# Nanobody side chains at a site on a Coriobacteriia nucleotidyltransferase domain protein

A phenylalanine projects from a helix of the target, a nucleotidyltransferase domain protein from Coriobacteriia, beside a strand and several acidic residues. The binder is a nanobody modelled against this surface. Nothing here is measured in a laboratory: the structures are predictions, and each effect is judged from the computed interface.

Target sequence: MGDTVVSLAQLEDELKRLVGKYHAQAAYLFGSYARSEAHPDSDLDVLIVGGPDFHAPNVFAIAEELHLRFQKPVDVYEIREIERESLFYGSVMRDRLRVAWSKTTPTASPPSGAWDLSSSLMCENTG

Starting nanobody: QVQLQESGGGLVQAGGSLRLSCAAAGRTSSIKTIGWFRQAPGKEREFVGTMRWRIGRTYYADSVKGRFIISRDNAKNTVYLQMNSLKPEDTAVYYCAANLILRYPGSPPDYWGQGTQVTVSS

Computed backbone of the complex, before any changes:
Amino acid sequence: MGDTVVSLAQLEDELKRLVGKYHAQAAYLFGSYARSEAHPDSDLDVLIVGGPDFHAPNVFAIAEELHLRFQKPVDVYEIREIERESLFYGSVMRDRLRVAWSKTTPTASPPSGAWDLSSSLMCENTG
Amino acid sequence: QVQLQESGGGLVQAGGSLRLSCAAAGRTSSIKTIGWFRQAPGKEREFVGTMRWRIGRTYYADSVKGRFIISRDNAKNTVYLQMNSLKPEDTAVYYCAANLILRYPGSPPDYWGQGTQVTVSS
């Protein structure tokens, strides 16, 4: 259980499913998995570009599903949760590797920047 | 192992303010969220708010949104709950809670503190 690294193929397959299920626009890996430096103890770090149909608390649902599927520590962030001026934002943007996206989105062939402009989303929520 | 210790509870008049503290010790580098629940007499424990530790982003229950603020001391493993505009219905035992994995905010956490009593008199 704790002595494996999840393959990119497994991550791509599951993240494509979750992007569809939770109405997100894209999913990226970042951190050690994106840099091909993961070892069995590594967190699985995922960035979601949610878009206008994404419900912000579902970052937690995605994280729970990934944790259950792969038995790894998981961090999932939606891009609007992260302060753009932070060192963390810079690190995520530098490392990110796109592994899932919606093929039928209303974003019919815009430039790559359209995904990070898609909505104002409240970061606060009730449980 | 994570140990959580709350402090700062007490008696306060309605409309007043109070700040609770939660000191975390142990395997604190593994914490994904730290937050707060409360339990009023005769009621079940309910979610108050949580902070995503890595980025400081906060989430709150509707009943406290706009009145309660979660913050932290970046130099310490300490999280605060600033409670403003307190009402008698905020009377409860307040529990610090921590998660080592991301969980839905209202879900039972991995670790609890021992609780601190807050009483709001009318």

Numbering is sequential along each chain and follows no antibody scheme. The phenylalanine is target F60, which the nanobody initially contacts through CDR2 and CDR3. All changes are in the nanobody, and each trial is compared with the working design, the best so far.

## Trial 1: R54L and L102F

R54 in CDR2 rests against target F88, and L102 in CDR3 against target F60, A63 and D75. With leucine and phenylalanine in their places, the modelled interface deteriorates sharply. L54 still meets F88 and F102 adds target V74, but the pose shifts. The bulkier ring or the lost positive charge could be responsible. Neither change is kept.

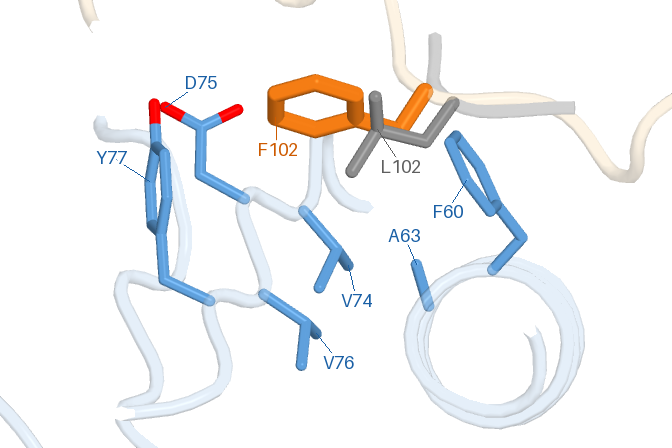
L102F beside target F60, A63, V74 and D75, with the old side chain in gray, the new one in orange and target residues in blue. Only one of the repeated predictions is pictured each time, with dashes for its possible hydrogen bonds; the text counts only contacts that most of the models share.

## Trial 2: Y59V and L102F

Y59 in CDR2 touches target F60 and hydrogen-bonds to E81; its replacement by valine accompanies L102F. Predicted binding is weaker, and the pair is dropped. In a shifted pose, V59 meets target L117 instead, while F102 lies along A63, D75, V76 and Y77. Both positions have left F60, which may explain the loss.

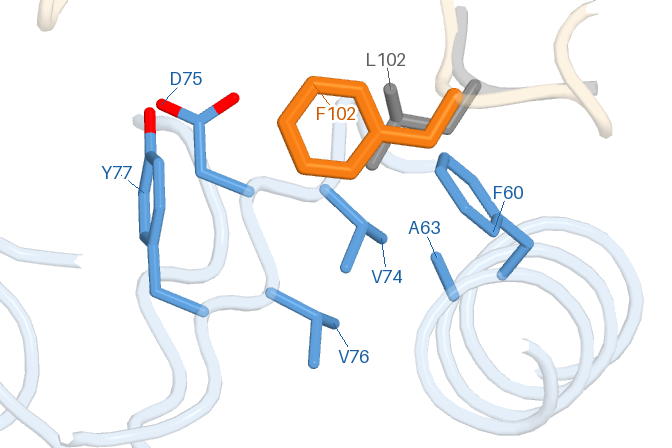
L102F with target F60, A63, D75, V76 and Y77.

## Trial 3: Y104F

Y104 in CDR3 covers target P57, F60 and A61, and its backbone hydrogen-bonds to E64. Removing its hydroxyl leaves predicted binding about the same. F104 retains F60 and A61 as the pose shifts, suggesting that the hydroxyl is dispensable. Tyrosine stays.

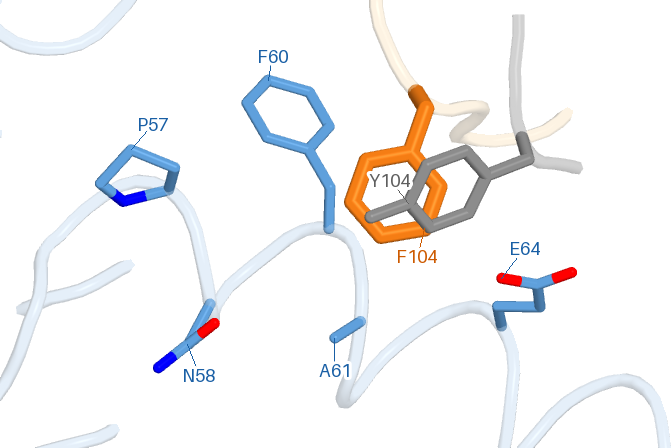
Y104F near target P57, F60, A61 and E64.

## Trial 4: K32Y

K32 in CDR1 forms salt bridges with target D43 and D75. With tyrosine here, the modelled interface is comparable. The pose shifts, Y32 hydrogen-bonds to D43 and lies against V74 and D75, and nanobody I101 reaches target P73. These contacts may offset the lost charge. Lysine is retained.

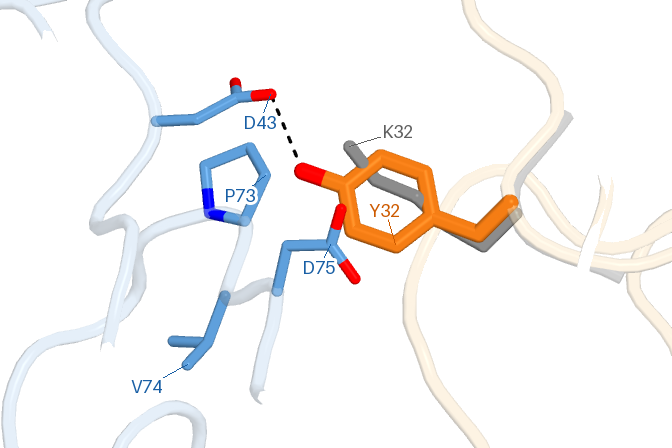
K32Y with target D43, P73, V74 and D75.

## Trial 5: R57I, L102F and Y104S

R57 in CDR2 leans on target E81, while L102 and Y104 both touch the F60 helix. The triple variant is predicted to bind more weakly and is set aside. I57 keeps E81 and F102 adds V74, but S104 loses P57 and F60. In the shifted pose, nanobody R103 and S107 gain polar bonds to target E64, apparently without compensating for the three changes.

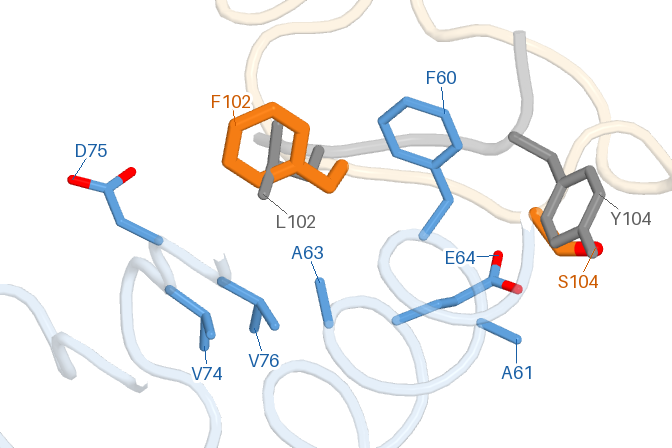
L102F and Y104S beside target F60, A61, A63 and E64.

## Trial 6: T58I, I101L and Y104M

T58 in CDR2 only grazes target C123 and E124, I101 in CDR3 contacts H67, and Y104 covers P57, F60 and A61. The modelled interface improves, and this becomes the working design. I58 has no lasting target contact, L101 reaches P73 as well as H67, and M104 lies across F60, A61 and E64, keeping the backbone bond. Better CDR3 packing is plausible, although no single change can be credited.

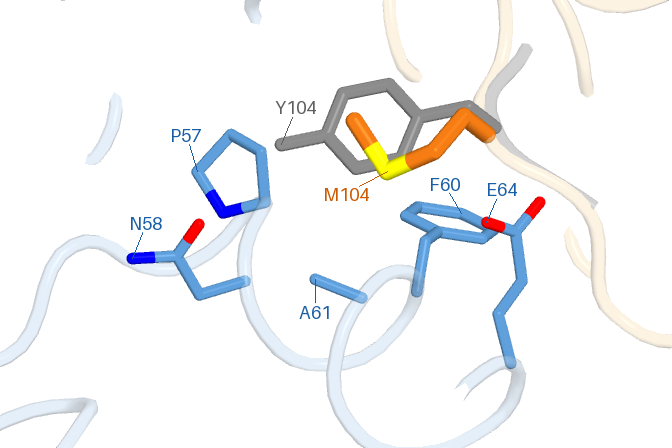
Y104M near target P57, F60, A61 and E64.

## Trial 7: R52P, I58V and L102H

R52 in CDR2 touches target F60 and Y77, hydrogen-bonds to the V76 backbone and forms a salt bridge with E81. I58 has no regular partner, and L102 now sits against F60, A63 and V76. Predicted binding is far weaker, and the changes are discarded. The model cannot place this nanobody reliably, so its contacts are unknown. Proline cannot reproduce arginine's polar bonds, and histidine may suit the nonpolar patch poorly.

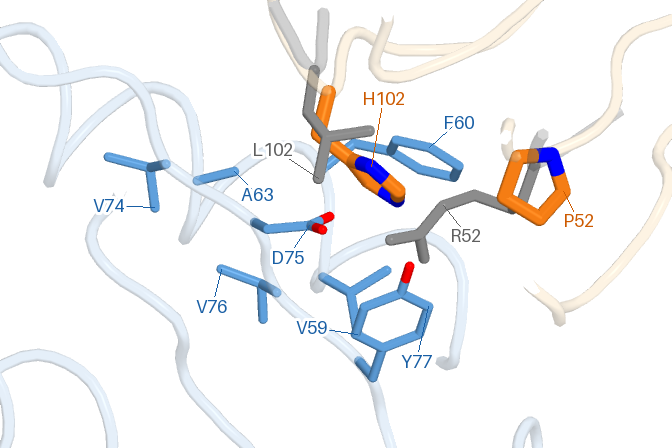
R52P and L102H with target F60, A63, V76 and Y77.

## Trial 8: T33W and R103V

T33 in CDR1 brushes target F60, and R103 in CDR3 brushes F60 and E64. Replacing both gives weaker predicted binding, so neither change is adopted. W33 now contacts F60 and V103 contacts E64, but nanobody L101 loses P73 and M104 loses its hold on E64. The new contacts seem to come at the expense of existing CDR3 ones.

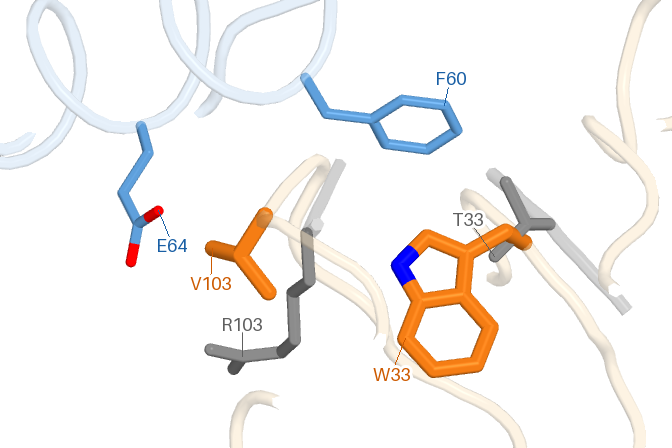
T33W and R103V beside target F60 and E64.

## Trial 9: I58T

I58, which makes no consistent target contact, reverts to threonine. The modelled interface is essentially unchanged, although T58 forms a backbone-to-backbone hydrogen bond with target E124. This suggests that the gain in trial 6 arose in CDR3. The working design keeps isoleucine.

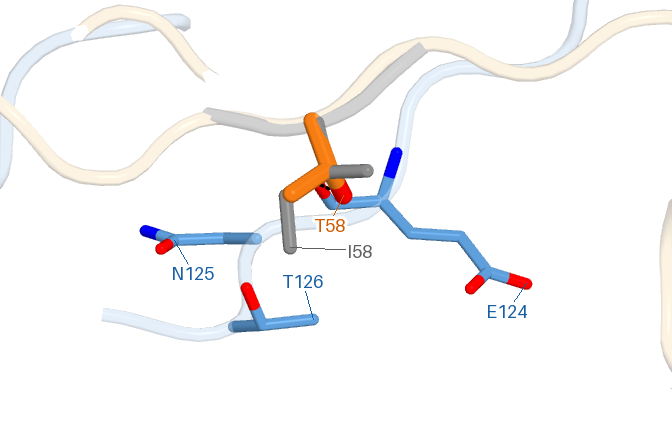
I58T near target E124, N125 and T126.

## Trial 10: K32H

K32 still pairs with target D43 and D75. The histidine variant is predicted to bind more weakly and is dropped. H32 touches D75 but forms neither salt bridge, and nanobody M104 loses its backbone bond to E64. Histidine is short and mostly uncharged; unlike tyrosine in trial 4, it makes no substitute bond to D43, which may account for the difference.

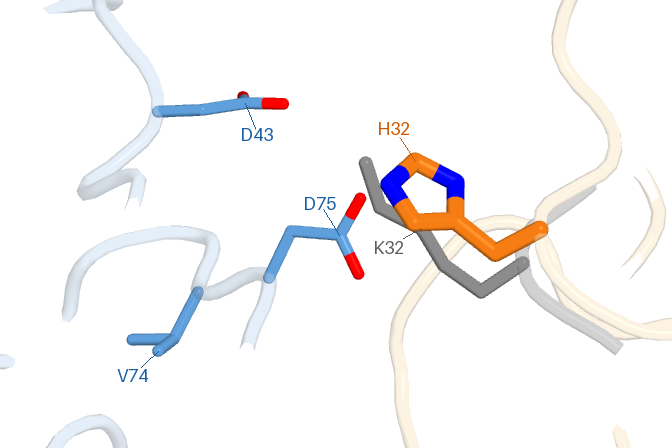
K32H with target D43, V74 and D75.

## Trial 11: I55F

I55 in CDR2 nestles among target Y77, E81 and F88. With phenylalanine, the modelled interface deteriorates. F55 keeps F88 but exchanges the others for I82 and G127. Nanobody R54 and R57 gain salt bridges, yet R52 leaves F60 and Y59 loses P57 and E81. The ring is probably too large for isoleucine's niche, so I55 stays.

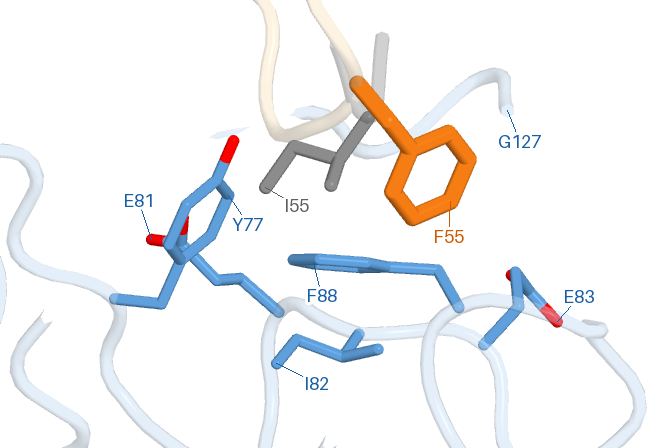
I55F among target Y77, E81, I82, F88 and G127.

## Trial 12: R57T, L102F and P105T

R57 contacts target E81, L102 contacts F60, A63 and V76, and P105 in CDR3 rests on F60. Changed together, they give much weaker predicted binding and are not kept. T57 scarcely reaches E81, F102 trades V76 for V74 and D75, and nanobody M104 leaves F60, although T105 still touches it. A larger ring and the loss of proline's rigidity may unsettle CDR3.

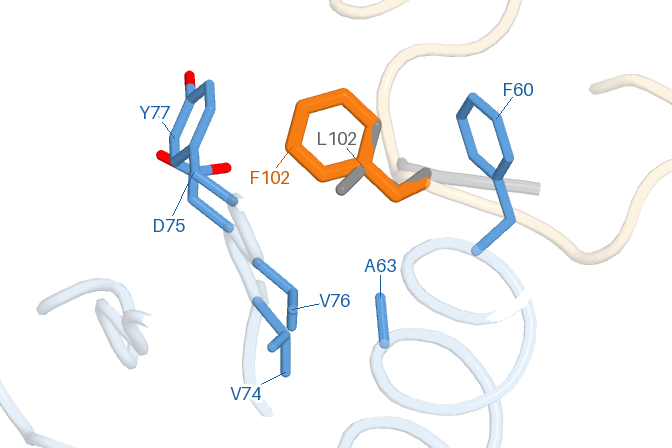
L102F beside target F60, A63, V74, D75 and V76.

## Trial 13: I58N and Y59W

I58 lacks a stable partner, while Y59 covers target P57 and F60 and hydrogen-bonds to E81. Predicted binding hardly changes. N58 also stays free, and W59 spreads over A56, P57 and F60 without the E81 bond. Aromatic cover may matter more here than the hydroxyl. The working design stands.

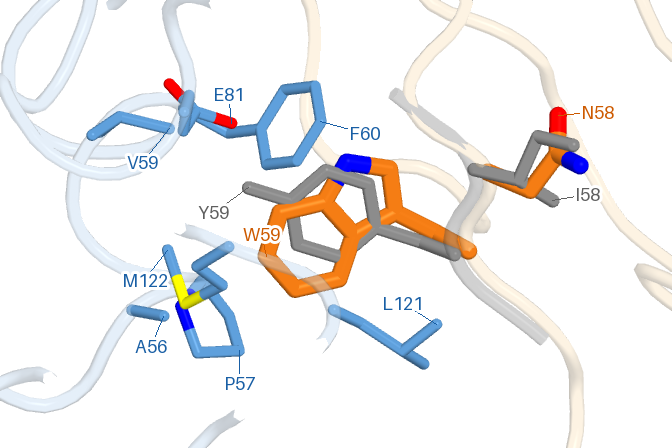
I58N and Y59W with target A56, P57, F60 and E81.

## Trial 14: I55R and R57L

I55 sits among target Y77, E81 and F88, with R57 also against E81. This variant is predicted to bind far more weakly and is discarded. The pose shifts: L57 retains E81, but R55 keeps only F88, nanobody R52 leaves F60, and R54 abandons F88 for a salt bridge with D75. As with I55F, losing the compact side chain may disturb CDR2, though R57L could contribute.

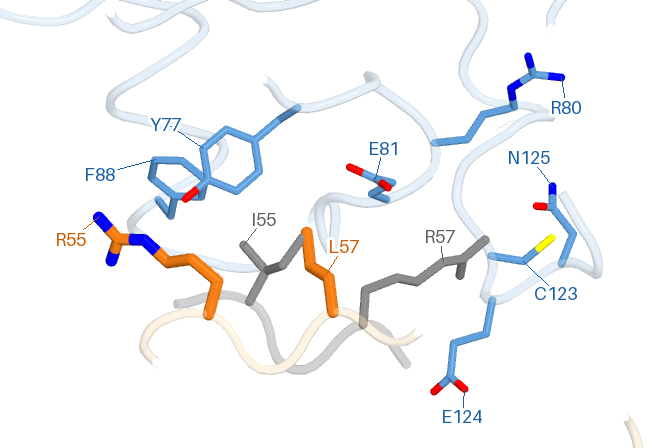
I55R and R57L near target Y77, E81 and F88.

## Trial 15: I58T, Y59P and P105F

I58 is free of steady contacts, Y59 engages target P57, F60 and E81, and P105 touches F60. The modelled interface deteriorates greatly, and none of the changes is kept. P59 only skims D116, and neither T58 nor F105 holds the target. The pose shifts, and new salt bridges from nanobody R54 to D45 and D75 bring no rescue. Since I58T alone is neutral, the changes that uncover F60 are the likelier causes.

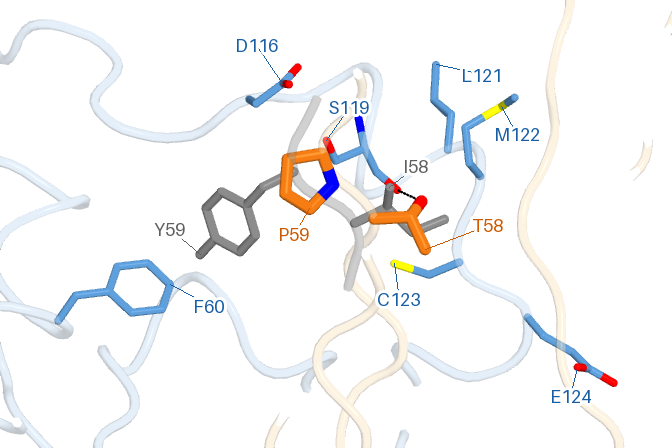
I58T and Y59P with target F60, D116, C123 and E124.

## Trial 16: L101T

L101 lies against target H67 and P73. Threonine makes predicted binding stronger and enters the working design. T101 keeps both contacts and hydrogen-bonds to the V74 backbone, while nanobody L102 gains a backbone-to-backbone bond with V74 and R54 meets Y77. The small hydroxyl-bearing side chain probably helps fasten CDR3 to the target strand, outweighing the loss of the K32 salt bridge to D75 and the M104 bond to E64.

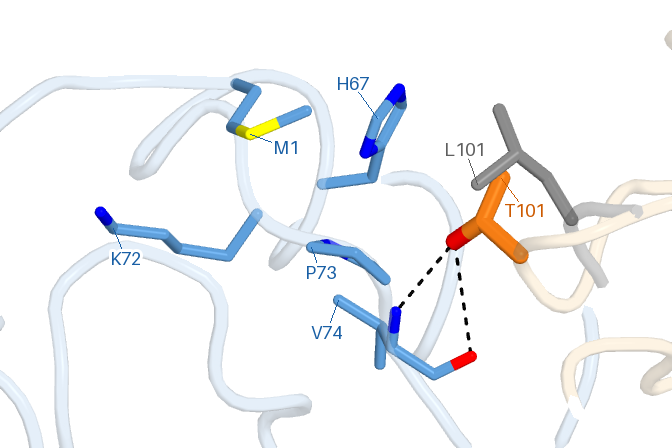
L101T beside target H67, P73 and V74.

## Trial 17: S30R and M104Y

S30 in CDR1 has no persistent target contact, and M104 lies on target F60 and A61. The variant is predicted to bind more tightly, and both changes are carried forward. In a shifted pose, R30 hydrogen-bonds to the D41 backbone and forms a salt bridge with D43, while Y104 touches the same residues as methionine. Arginine's reach into this acidic loop is an attractive explanation, but the changes are not tested separately.

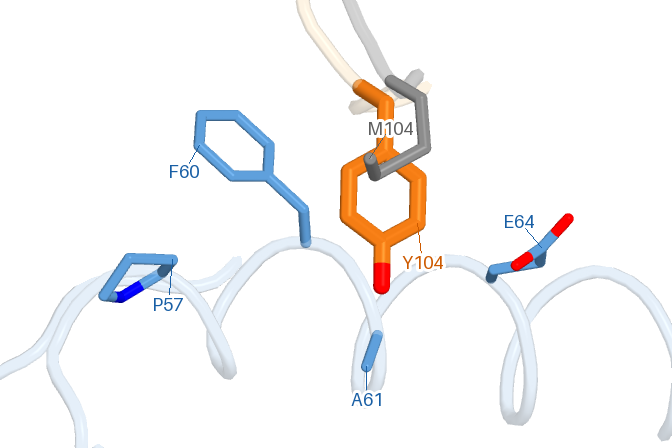
M104Y near target P57, F60, A61 and E64, with the old binder laid onto the new pose.

## Trial 18: L102F and Y104S

L102 contacts target F60, A63 and V76 and bonds to the V74 backbone, while Y104 covers F60 and A61. Predicted binding becomes much weaker, and the pair is rejected. F102 loses V76 and the V74 bond, and S104 exchanges its packing for hydrogen bonds to E64. As the pose shifts, nanobody R30 loses D41, and R52 and R57 lose salt bridges to D75 and E81, respectively. Extra bulk at 102 and too little at 104 may both unseat CDR3.

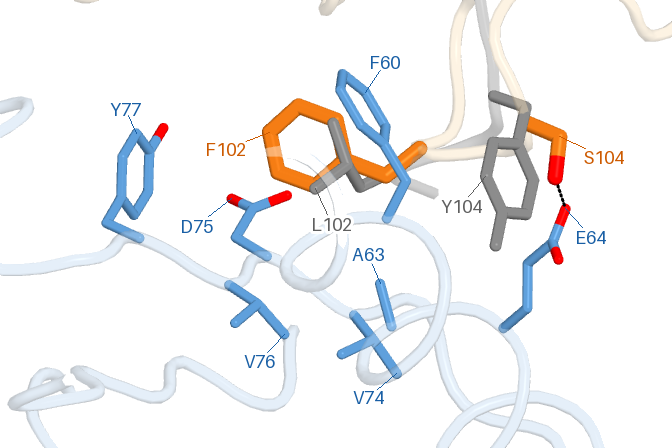
L102F and Y104S with target F60, A63, E64, V74 and V76.

## The final design

The best design comes from trial 17 and differs from the start by S30R, T58I and I101T. Its modelled interface is confidently placed, and its predicted binding is far stronger than the starting nanobody's.

Final nanobody: QVQLQESGGGLVQAGGSLRLSCAAAGRTSRIKTIGWFRQAPGKEREFVGTMRWRIGRIYYADSVKGRFIISRDNAKNTVYLQMNSLKPEDTAVYYCAANLTLRYPGSPPDYWGQGTQVTVSS

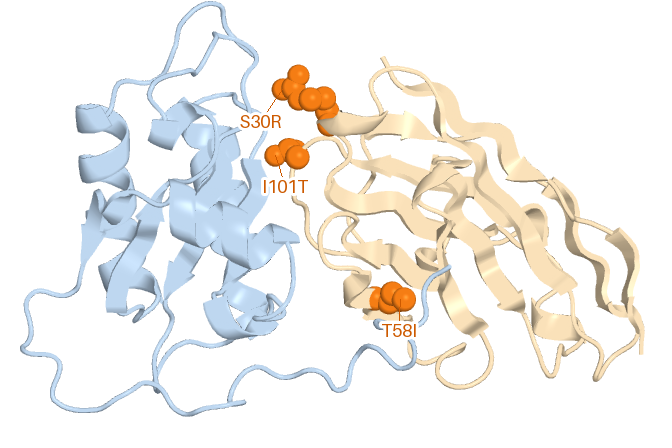
The final complex, with the target pale blue, the nanobody pale orange and side chains that differ from the start as orange spheres.

## What this target wants from a binder

The predictions favor nonpolar cover around target F60, supplied by nanobody Y59, L102, Y104 and P105. Position 59 appears to prefer an aromatic ring, and 104 accepts tyrosine, phenylalanine or methionine. Leucine is the safest choice at 102: every variant with phenylalanine there is predicted to bind more weakly, although always alongside other changes.

Beside the target strand, the predictions favor threonine at 101, which touches H67 and P73 while bonding to the V74 backbone. Compact I55 suits the niche formed by Y77, E81 and F88, with R54 alongside. Position 58 tolerates several side chains.

Long, positively charged side chains suit the acidic surroundings in these models. Nanobody R30 and K32 pair with target D43, R52 with D75 and E81, and R57 with E81. Tyrosine can stand in at 32 in the starting design.

The clearest things to avoid are histidine at 32 and phenylalanine at 55, each unfavorable alone. Proline at 52 or 59, valine at 59, serine at 104 and replacements of P105 are suspect, though seen only in combinations. Across the trials, the predictions favor adding polar bonds while preserving the packing around F60, since new salt bridges repeatedly fail to compensate when that packing is disturbed.